# A helical minibinder against a Zymomonas methyltransferase

The starting design was a 77-residue minibinder that rested its second and third helices against the methylated-DNA/protein-cysteine methyltransferase of Zymomonas.

Target: MQRLYYPSPIGLFFLEAADHYLERLSIEPQETRQSVTEKADLQEILGQSAILKETTQQLDAYFQGKLYHFDLPLKPASTPKGEAMRQAIMNIAYGSTASYRQVAMGIDSGARAIGQSCARNPFTLIVPCHRVVKADGSLGQYSSGNGVSTKCWLLDHEKRYRPA

Starting design: MVKEVIKELKKKLKKLKRQRKEVPKDFPGFAAYYEYAEALIEKVEKSDLSGEEKLEVLKIIRIYLERAEEMFKISQQ

This is the structural model for those sequences.
């Protein structure tokens, strides 16, 4: 298991990868100066696997507004239903949104199950739970970073860079 | 070579820290890049890494400081 921290406009990301898969991508809680120092690890940077290098390259491109779809080898979900929900969420296009119900209907599931999938999402940003919103267009909850404010930031970012 | 690169990066870092007061407190992404870069520079200076290994890390640190410079420019538009 290789690990890496990655600074971004929305916080410090934590990445984990094994042999052939990205295992986790999450946003760390709000940082203190001491916490940032403890997380700066030279051996993790020098020992980056090809998967971690590719992940950071795609993250770079996303935040520059140059990448609209992540293409990374993600560790499969533990169940076929979990994988189906993940894929339904991943089908929401860059700069677009879909309601929990709309996503659920595509795979014969319920909005609550999609909400639970988003709450337990092991791949923040790559599985674009920020694009899943309530039917009335309101944002709902977001379990990563600074919650709804991070969700807002990501949607605004994608709107800014979406091809005309 | 390592010492020269560290001197260059510390100069960039010092400028970014001065520029912090010109950027709204809640503007995303400016301070996060140079704070992480600063922590890495400190670790490189204290490390037993080879010169080649230090230069490899310093290339990544330069990228983060350049990102902070880009975010500063965006904040001033």
């Amino acid at each position: 298991m290789q690990r890496l921290y990655y600074p971004s406009p929305i916080g410090l990301f934590f990445l984990e990868a094994a042999d052939h898969y990205l295992e986790r991508l999450s946003i760390e809680p709000q940082e203190t100066r001491q916490s940032v120092t403890e997380k700066a690890d030279l051996q993790e940077i020098l020992g980056q696997s090809a998967i971690l290098k590719e992940t950071t390259q795609q993250l770079d491109a996303y935040f520059q507004g140059k990448l609209y779809h992540f293409d990374l080898p993600l560790k499969p979900a533990s169940t076929p239903k979990g994988e189906a929900m993940r894929q339904a969420i991943m089908n929401i296009a860059y700069g677009s949104t879909a309601s929990y119900r709309q996503v659920a209907m595509g795979i014969d599931s319920g909005a609550r199950a999609i909400g639970q999938s988003c709450a337990r999402n092991p791949f923040t940003l790559i599985v674009p739970c920020h694009r899943v919103v309530k039917a009335d267009g309101s944002l709902g909850q977001y379990s990563s970073g600074n919650g709804v404010s991070t969700k807002c930031w990501l949607l605004d970012h994608e709107k800014r860079y979406r091809p005309a | 070579m390592v010492k020269e690169v560290i001197k260059e990066l510390k100069k960039k870092l010092k400028k970014l820290k001065r520029q912090r007061k010109e950027v709204p407190k809640d503007f995303p992404g400016f301070a996060a890049y140079y704070e992480y870069a600063e922590a890495l520079i400190e670790k490189v200076e204290k490390s037993d890494l080879s010169g080649e290994e230090k230069l490899e890390v310093l290339k990544i640190i330069r990228i983060y400081l350049e990102r902070a410079e880009e975010m500063f420019k965006i904040s001033q538009q």

None of these binders was made or assayed; all structures and binding effects were computed.

On binder helix 2, Tyr33 lay against target Pro7, Ser8 and Pro9, while Tyr36 met target Tyr5, Pro7, Leu12, Val36 and Ala40. Binder Leu40 touched target Ala40 and Ile45, and binder Lys43 hydrogen-bonded to the target backbone at Thr37 and Ala40. Binder Val44, Leu49, Glu53, Glu56 and Val57 together covered target Leu42 and Leu46. From helix 3, Tyr64 reached target Pro7. Salt bridges joined binder Glu38 to target Arg33 and binder Arg67 to target Asp60.

## Trial 1: R67Y

With R67Y, predicted affinity fell sharply, and the starting design remained the baseline. Binder Arg67 had lain against target Asp60 and paired with its charge, whereas the tyrosine touched target Pro9. A neutral ring cannot form a salt bridge, and the new contact was apparently a poor substitute.

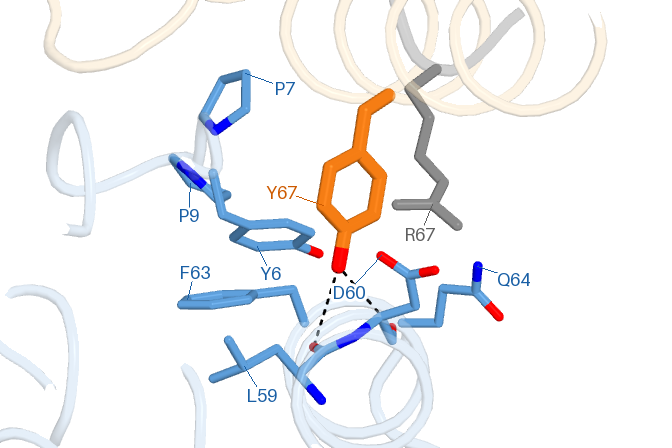
R67Y near target Pro9 and Asp60, with the old side chain gray, the new one orange and target residues blue. Here and below, any dashes link polar atoms that lie close in one sampled model; the text goes by what most predictions agree on, which may be fewer bonds.

## Trial 2: E22F

E22F was a predicted improvement on the baseline and was carried forward. Neither glutamate nor phenylalanine at this helix 1 position made steady contact with the target, so the contacts did not explain the gain.

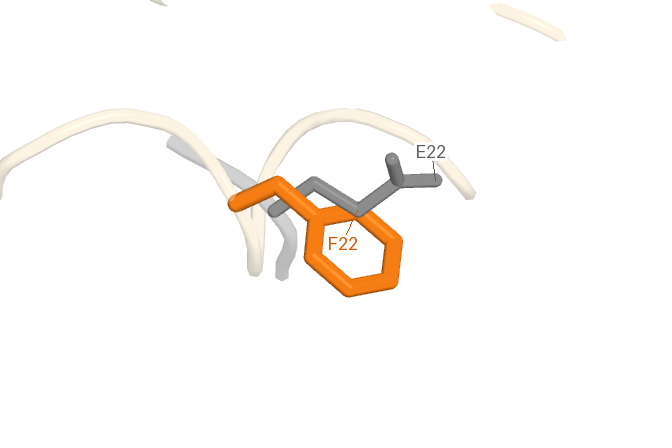
E22F, with the old binder laid onto the new pose and no target residue close enough to draw.

## Trial 3: Q76N

The computed effect of Q76N on binding was neutral, and it was not kept. Near the end of binder helix 3, neither amide engaged the target consistently. Small shifts elsewhere, including contact between binder Val57 and target Ile45, brought no evident benefit.

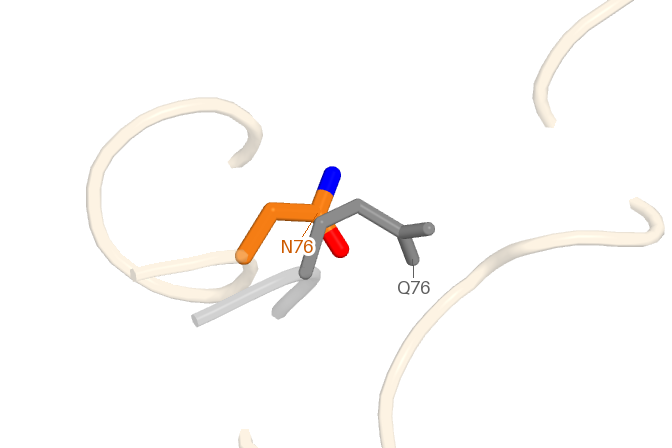
Q76N, with no target residue near enough to appear.

## Trial 4: E38D

Once E38D was introduced, the modelled interaction persisted at about the same strength, and the baseline kept Glu38. The shorter aspartate on helix 2 gave up packing against target Arg33 but preserved the salt bridge, suggesting that either acid could serve.

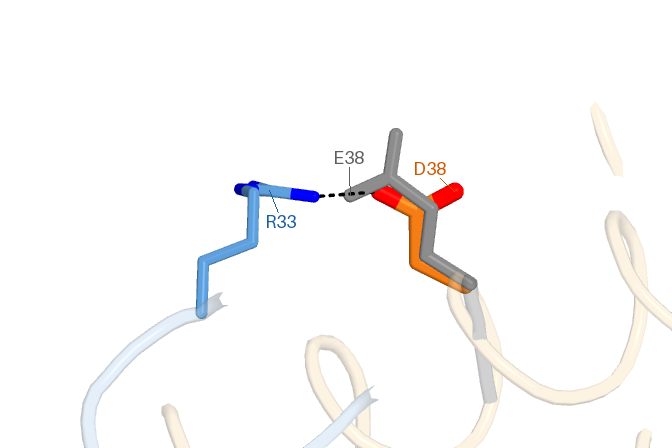
E38D beside target Arg33.

## Trial 5: L40W

L40W made for a far worse predicted binder and was rejected. Leucine on helix 2 had fitted against target Ala40 and Ile45. With tryptophan, the binder could not be placed reliably, so its contacts were uncertain. The indole may have been too bulky for the site.

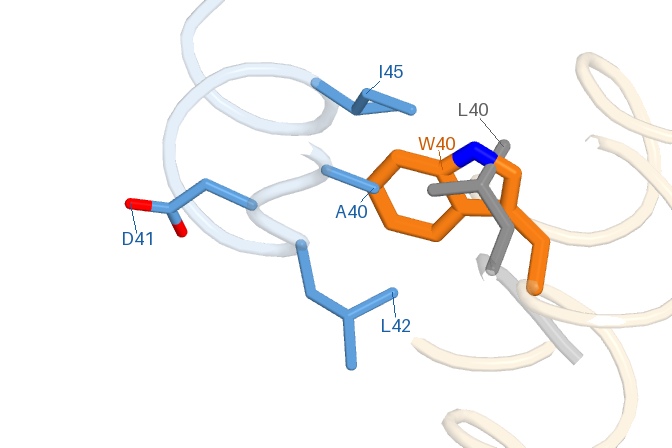
L40W with target Ala40, Asp41, Leu42 and Ile45.

## Trial 6: E56A

With E56A, expected affinity stayed about level, and the mutation was set aside. Glutamate on binder helix 3 had leaned on target Leu46, which alanine only grazed. That contact probably mattered little, perhaps because other binder residues also covered the leucine.

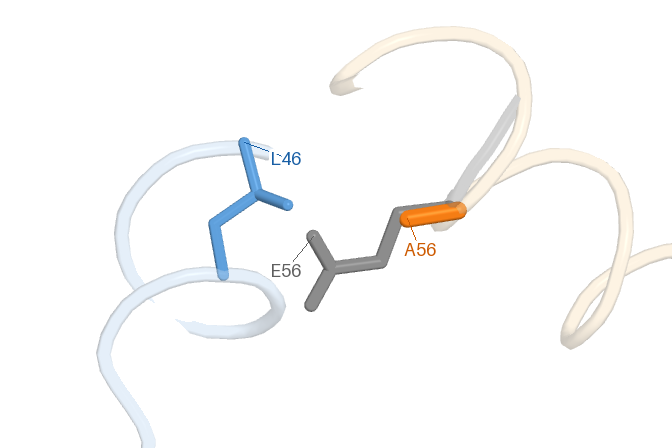
E56A next to target Leu46.

## Trial 7: L40F

L40F was a large predicted regression from the baseline and was discarded. Phenylalanine kept the leucine's contacts with target Ala40 and Ile45 and added Asp41 and Leu42. Binder Tyr36 gained a hydrogen bond to the backbone of target Lys39, but binder Ala32 left target Gly11 and binder Glu38 stopped packing against target Arg33. Together with L40W, this suggested that an aromatic ring here disturbed the seating of helix 2, even when it touched more of the target.

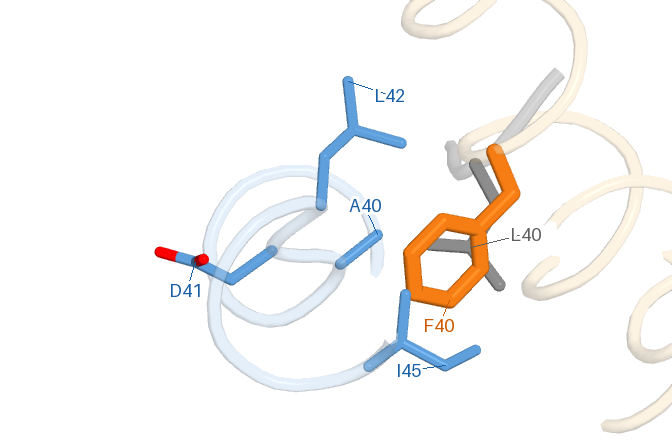
L40F among target Ala40, Asp41, Leu42 and Ile45.

## Trial 8: E35D/Y36W

The modelled effect of E35D/Y36W was detrimental, and neither helix 2 mutation was retained. Binder Glu35 had only brushed the target, whereas Asp35 contacted target Val36 and formed a salt bridge with target Arg33. Meanwhile, binder Glu42 lost its own bridge to that arginine. Binder Trp36 kept most of the tyrosine's partners but lost target Tyr5. The pair may have merely traded one salt bridge for another while spoiling the aromatic fit, though neither mutation was tried alone.

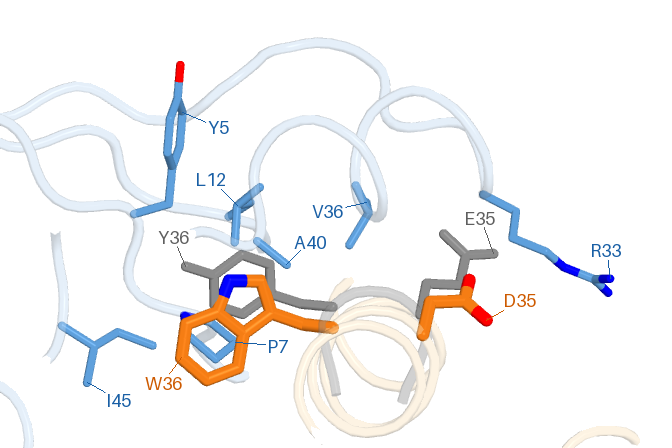
E35D/Y36W with target Tyr5, Pro7, Leu12, Arg33, Val36 and Ala40.

## Trial 9: V57I

Once V57I was introduced, the predicted interaction strengthened, and the mutation joined E22F in the baseline. Valine on helix 3 had touched target Leu46, and isoleucine reached target Leu42 as well. Binder Lys43 also gained packing against target Thr37. The extra carbon plausibly filled space beside the two leucines while preserving the β-branched shape.

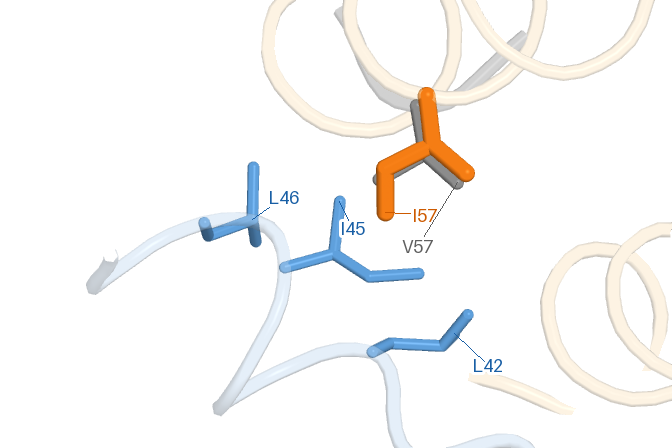
V57I facing target Leu42, Ile45 and Leu46.

## Trial 10: Y64M

Y64M made for a worse binder in the predictions, so Tyr64 stayed. Methionine still reached target Pro7 from helix 3, but binder Ala32 and Ala39 lost touch with target Gly11 and Val36, respectively. Aromatic faces stack well on proline, and a flexible chain may have supported the interface less firmly.

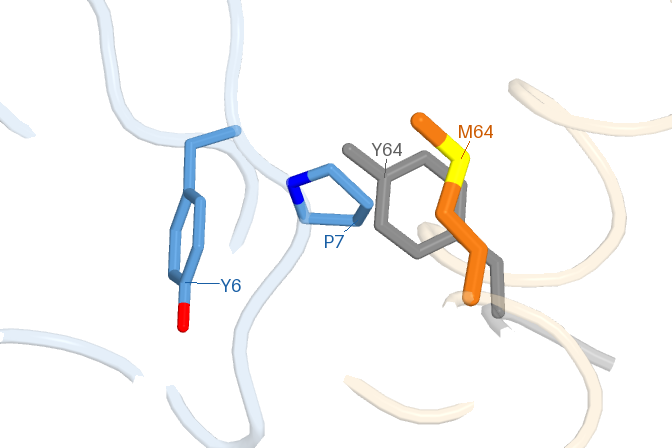
Y64M alongside target Tyr6 and Pro7.

## Trial 11: I60W

With I60W, computed affinity dropped steeply, and the baseline stood. Isoleucine on helix 3 had scarcely met target Ile45, while tryptophan pressed against both it and target Leu4. Neighbors on that helix gained contacts too. On helix 2, however, binder Ala39 left target Val36, and target Arg33 lost its packing with binder Glu38 and its salt bridge with binder Glu42. The large ring seemed to favor one helix at the other's expense.

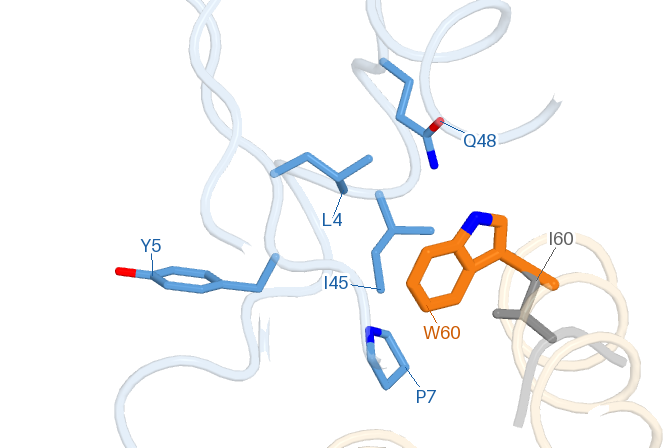
I60W with target Leu4, Tyr5, Pro7, Ile45 and Gln48.

## Trial 12: A32V

A32V brought essentially no predicted change from the baseline and was not adopted. Alanine on helix 2 had touched target Gly11, and valine added target Pro7 and Leu12. Packing was lost between binder Pro28 and target Ile10 and between binder Lys43 and target Thr37, possibly cancelling the gain.

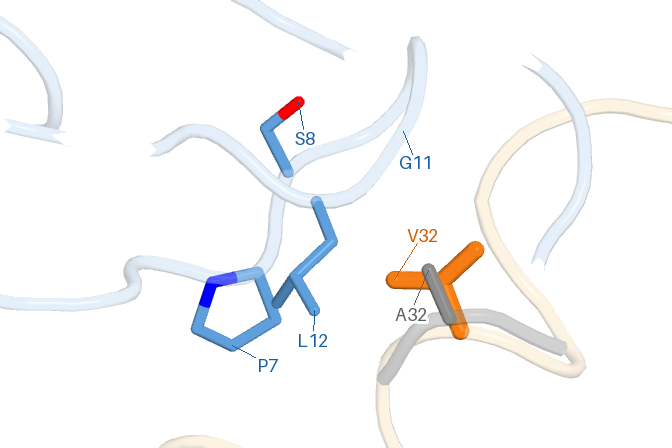
A32V near target Pro7, Gly11 and Leu12.

## Trial 13: P28V/A31Y

The predicted effect of P28V/A31Y was favorable, and both mutations entered the baseline. Early in helix 2, valine rested on target Ile10 as proline had, while neither residue at binder position 31 made lasting target contact. Binder Ala32 gained contact with target Pro7. This end of the helix may have settled more closely, but the credit could not be assigned to either mutation.

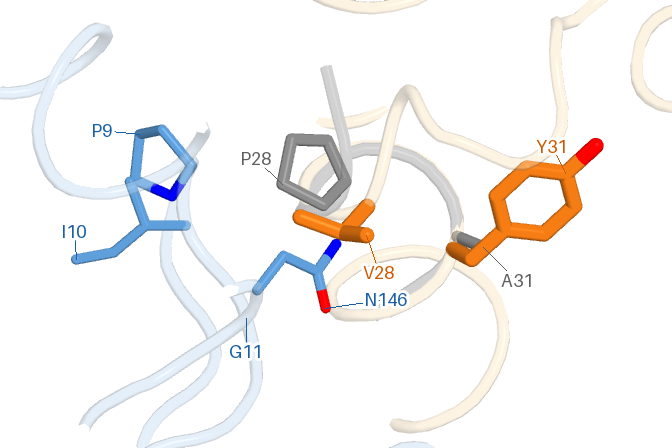
P28V/A31Y with target Pro9, Ile10, Gly11 and Asn146.

## Trial 14: G29N

Once G29N was introduced, the modelled interaction weakened greatly, and glycine was retained. The backbone hydrogen bond from this helix 2 position to target Pro9 survived, and asparagine added packing on that proline, but binder Ala32 lost target Pro7. Where two backbones approached so closely, there was probably little room for the side chain.

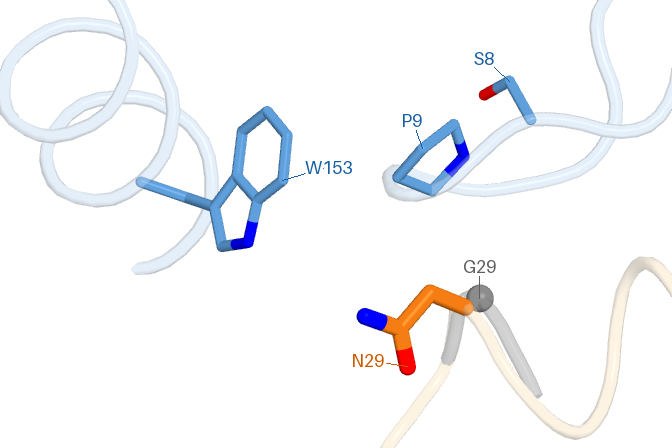
G29N beside target Ser8, Pro9 and Trp153.

## Trial 15: K43Q

K43Q made for a binder of about the same predicted strength, and the baseline kept Lys43. Glutamine on helix 2 lay against target Ala40 and Leu42 but lacked the lysine's hydrogen bonds to the backbone of target Thr37 and Ala40. Those bonds may have offered little over bonds to water, or the new packing may have compensated.

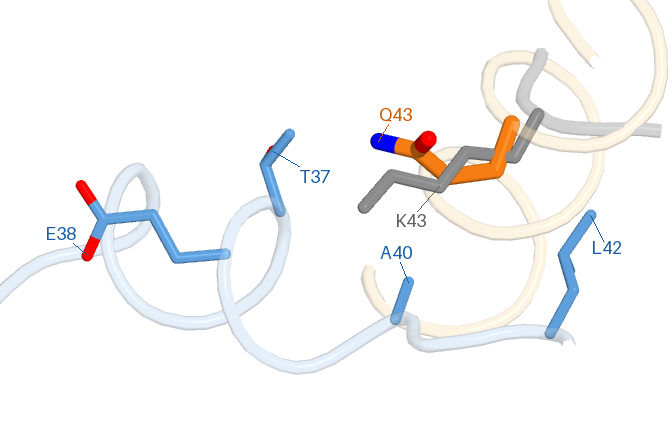
K43Q with target Thr37, Glu38, Ala40 and Leu42.

## The final design: E22F/P28V/A31Y/V57I

The best design carried E22F/P28V/A31Y/V57I. It was predicted to bind far better than the starting design, with a confidently modelled interface.

Final design: MVKEVIKELKKKLKKLKRQRKFVPKDFVGFYAYYEYAEALIEKVEKSDLSGEEKLEILKIIRIYLERAEEMFKISQQ

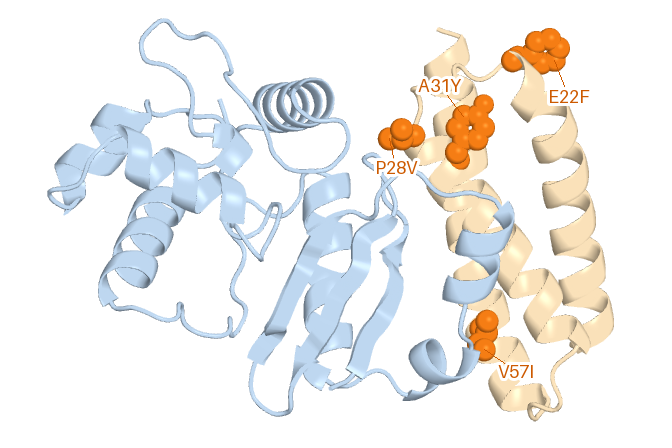
The final complex, with the target pale blue, the binder pale orange and side chains that differ from the start as orange spheres.

## What the target wanted from a binder

Around target Pro7 to Gly11, the predictions favored a close approach, with glycine at binder position 29 and an aromatic ring at 64. Binder Tyr33 and Tyr36 supplied broad packing, although neither was varied alone. Along target Ala40 to Leu46, they favored medium-sized aliphatic side chains: leucine at binder position 40 and isoleucine at 57. Opposite target Asp60 they preferred binder Arg67, while either acid at binder position 38 suited target Arg33.

Binder Phe22 and the Val28/Tyr31 pair were also favored, for less evident reasons, and binder positions 32, 43, 56 and 76 tolerated the substitutions tried. The predictions argued most strongly against removing the binder's charge at 67, enlarging its glycine at 29, or placing bulky aromatics at 40 or 60, even where the larger side chain made new contacts.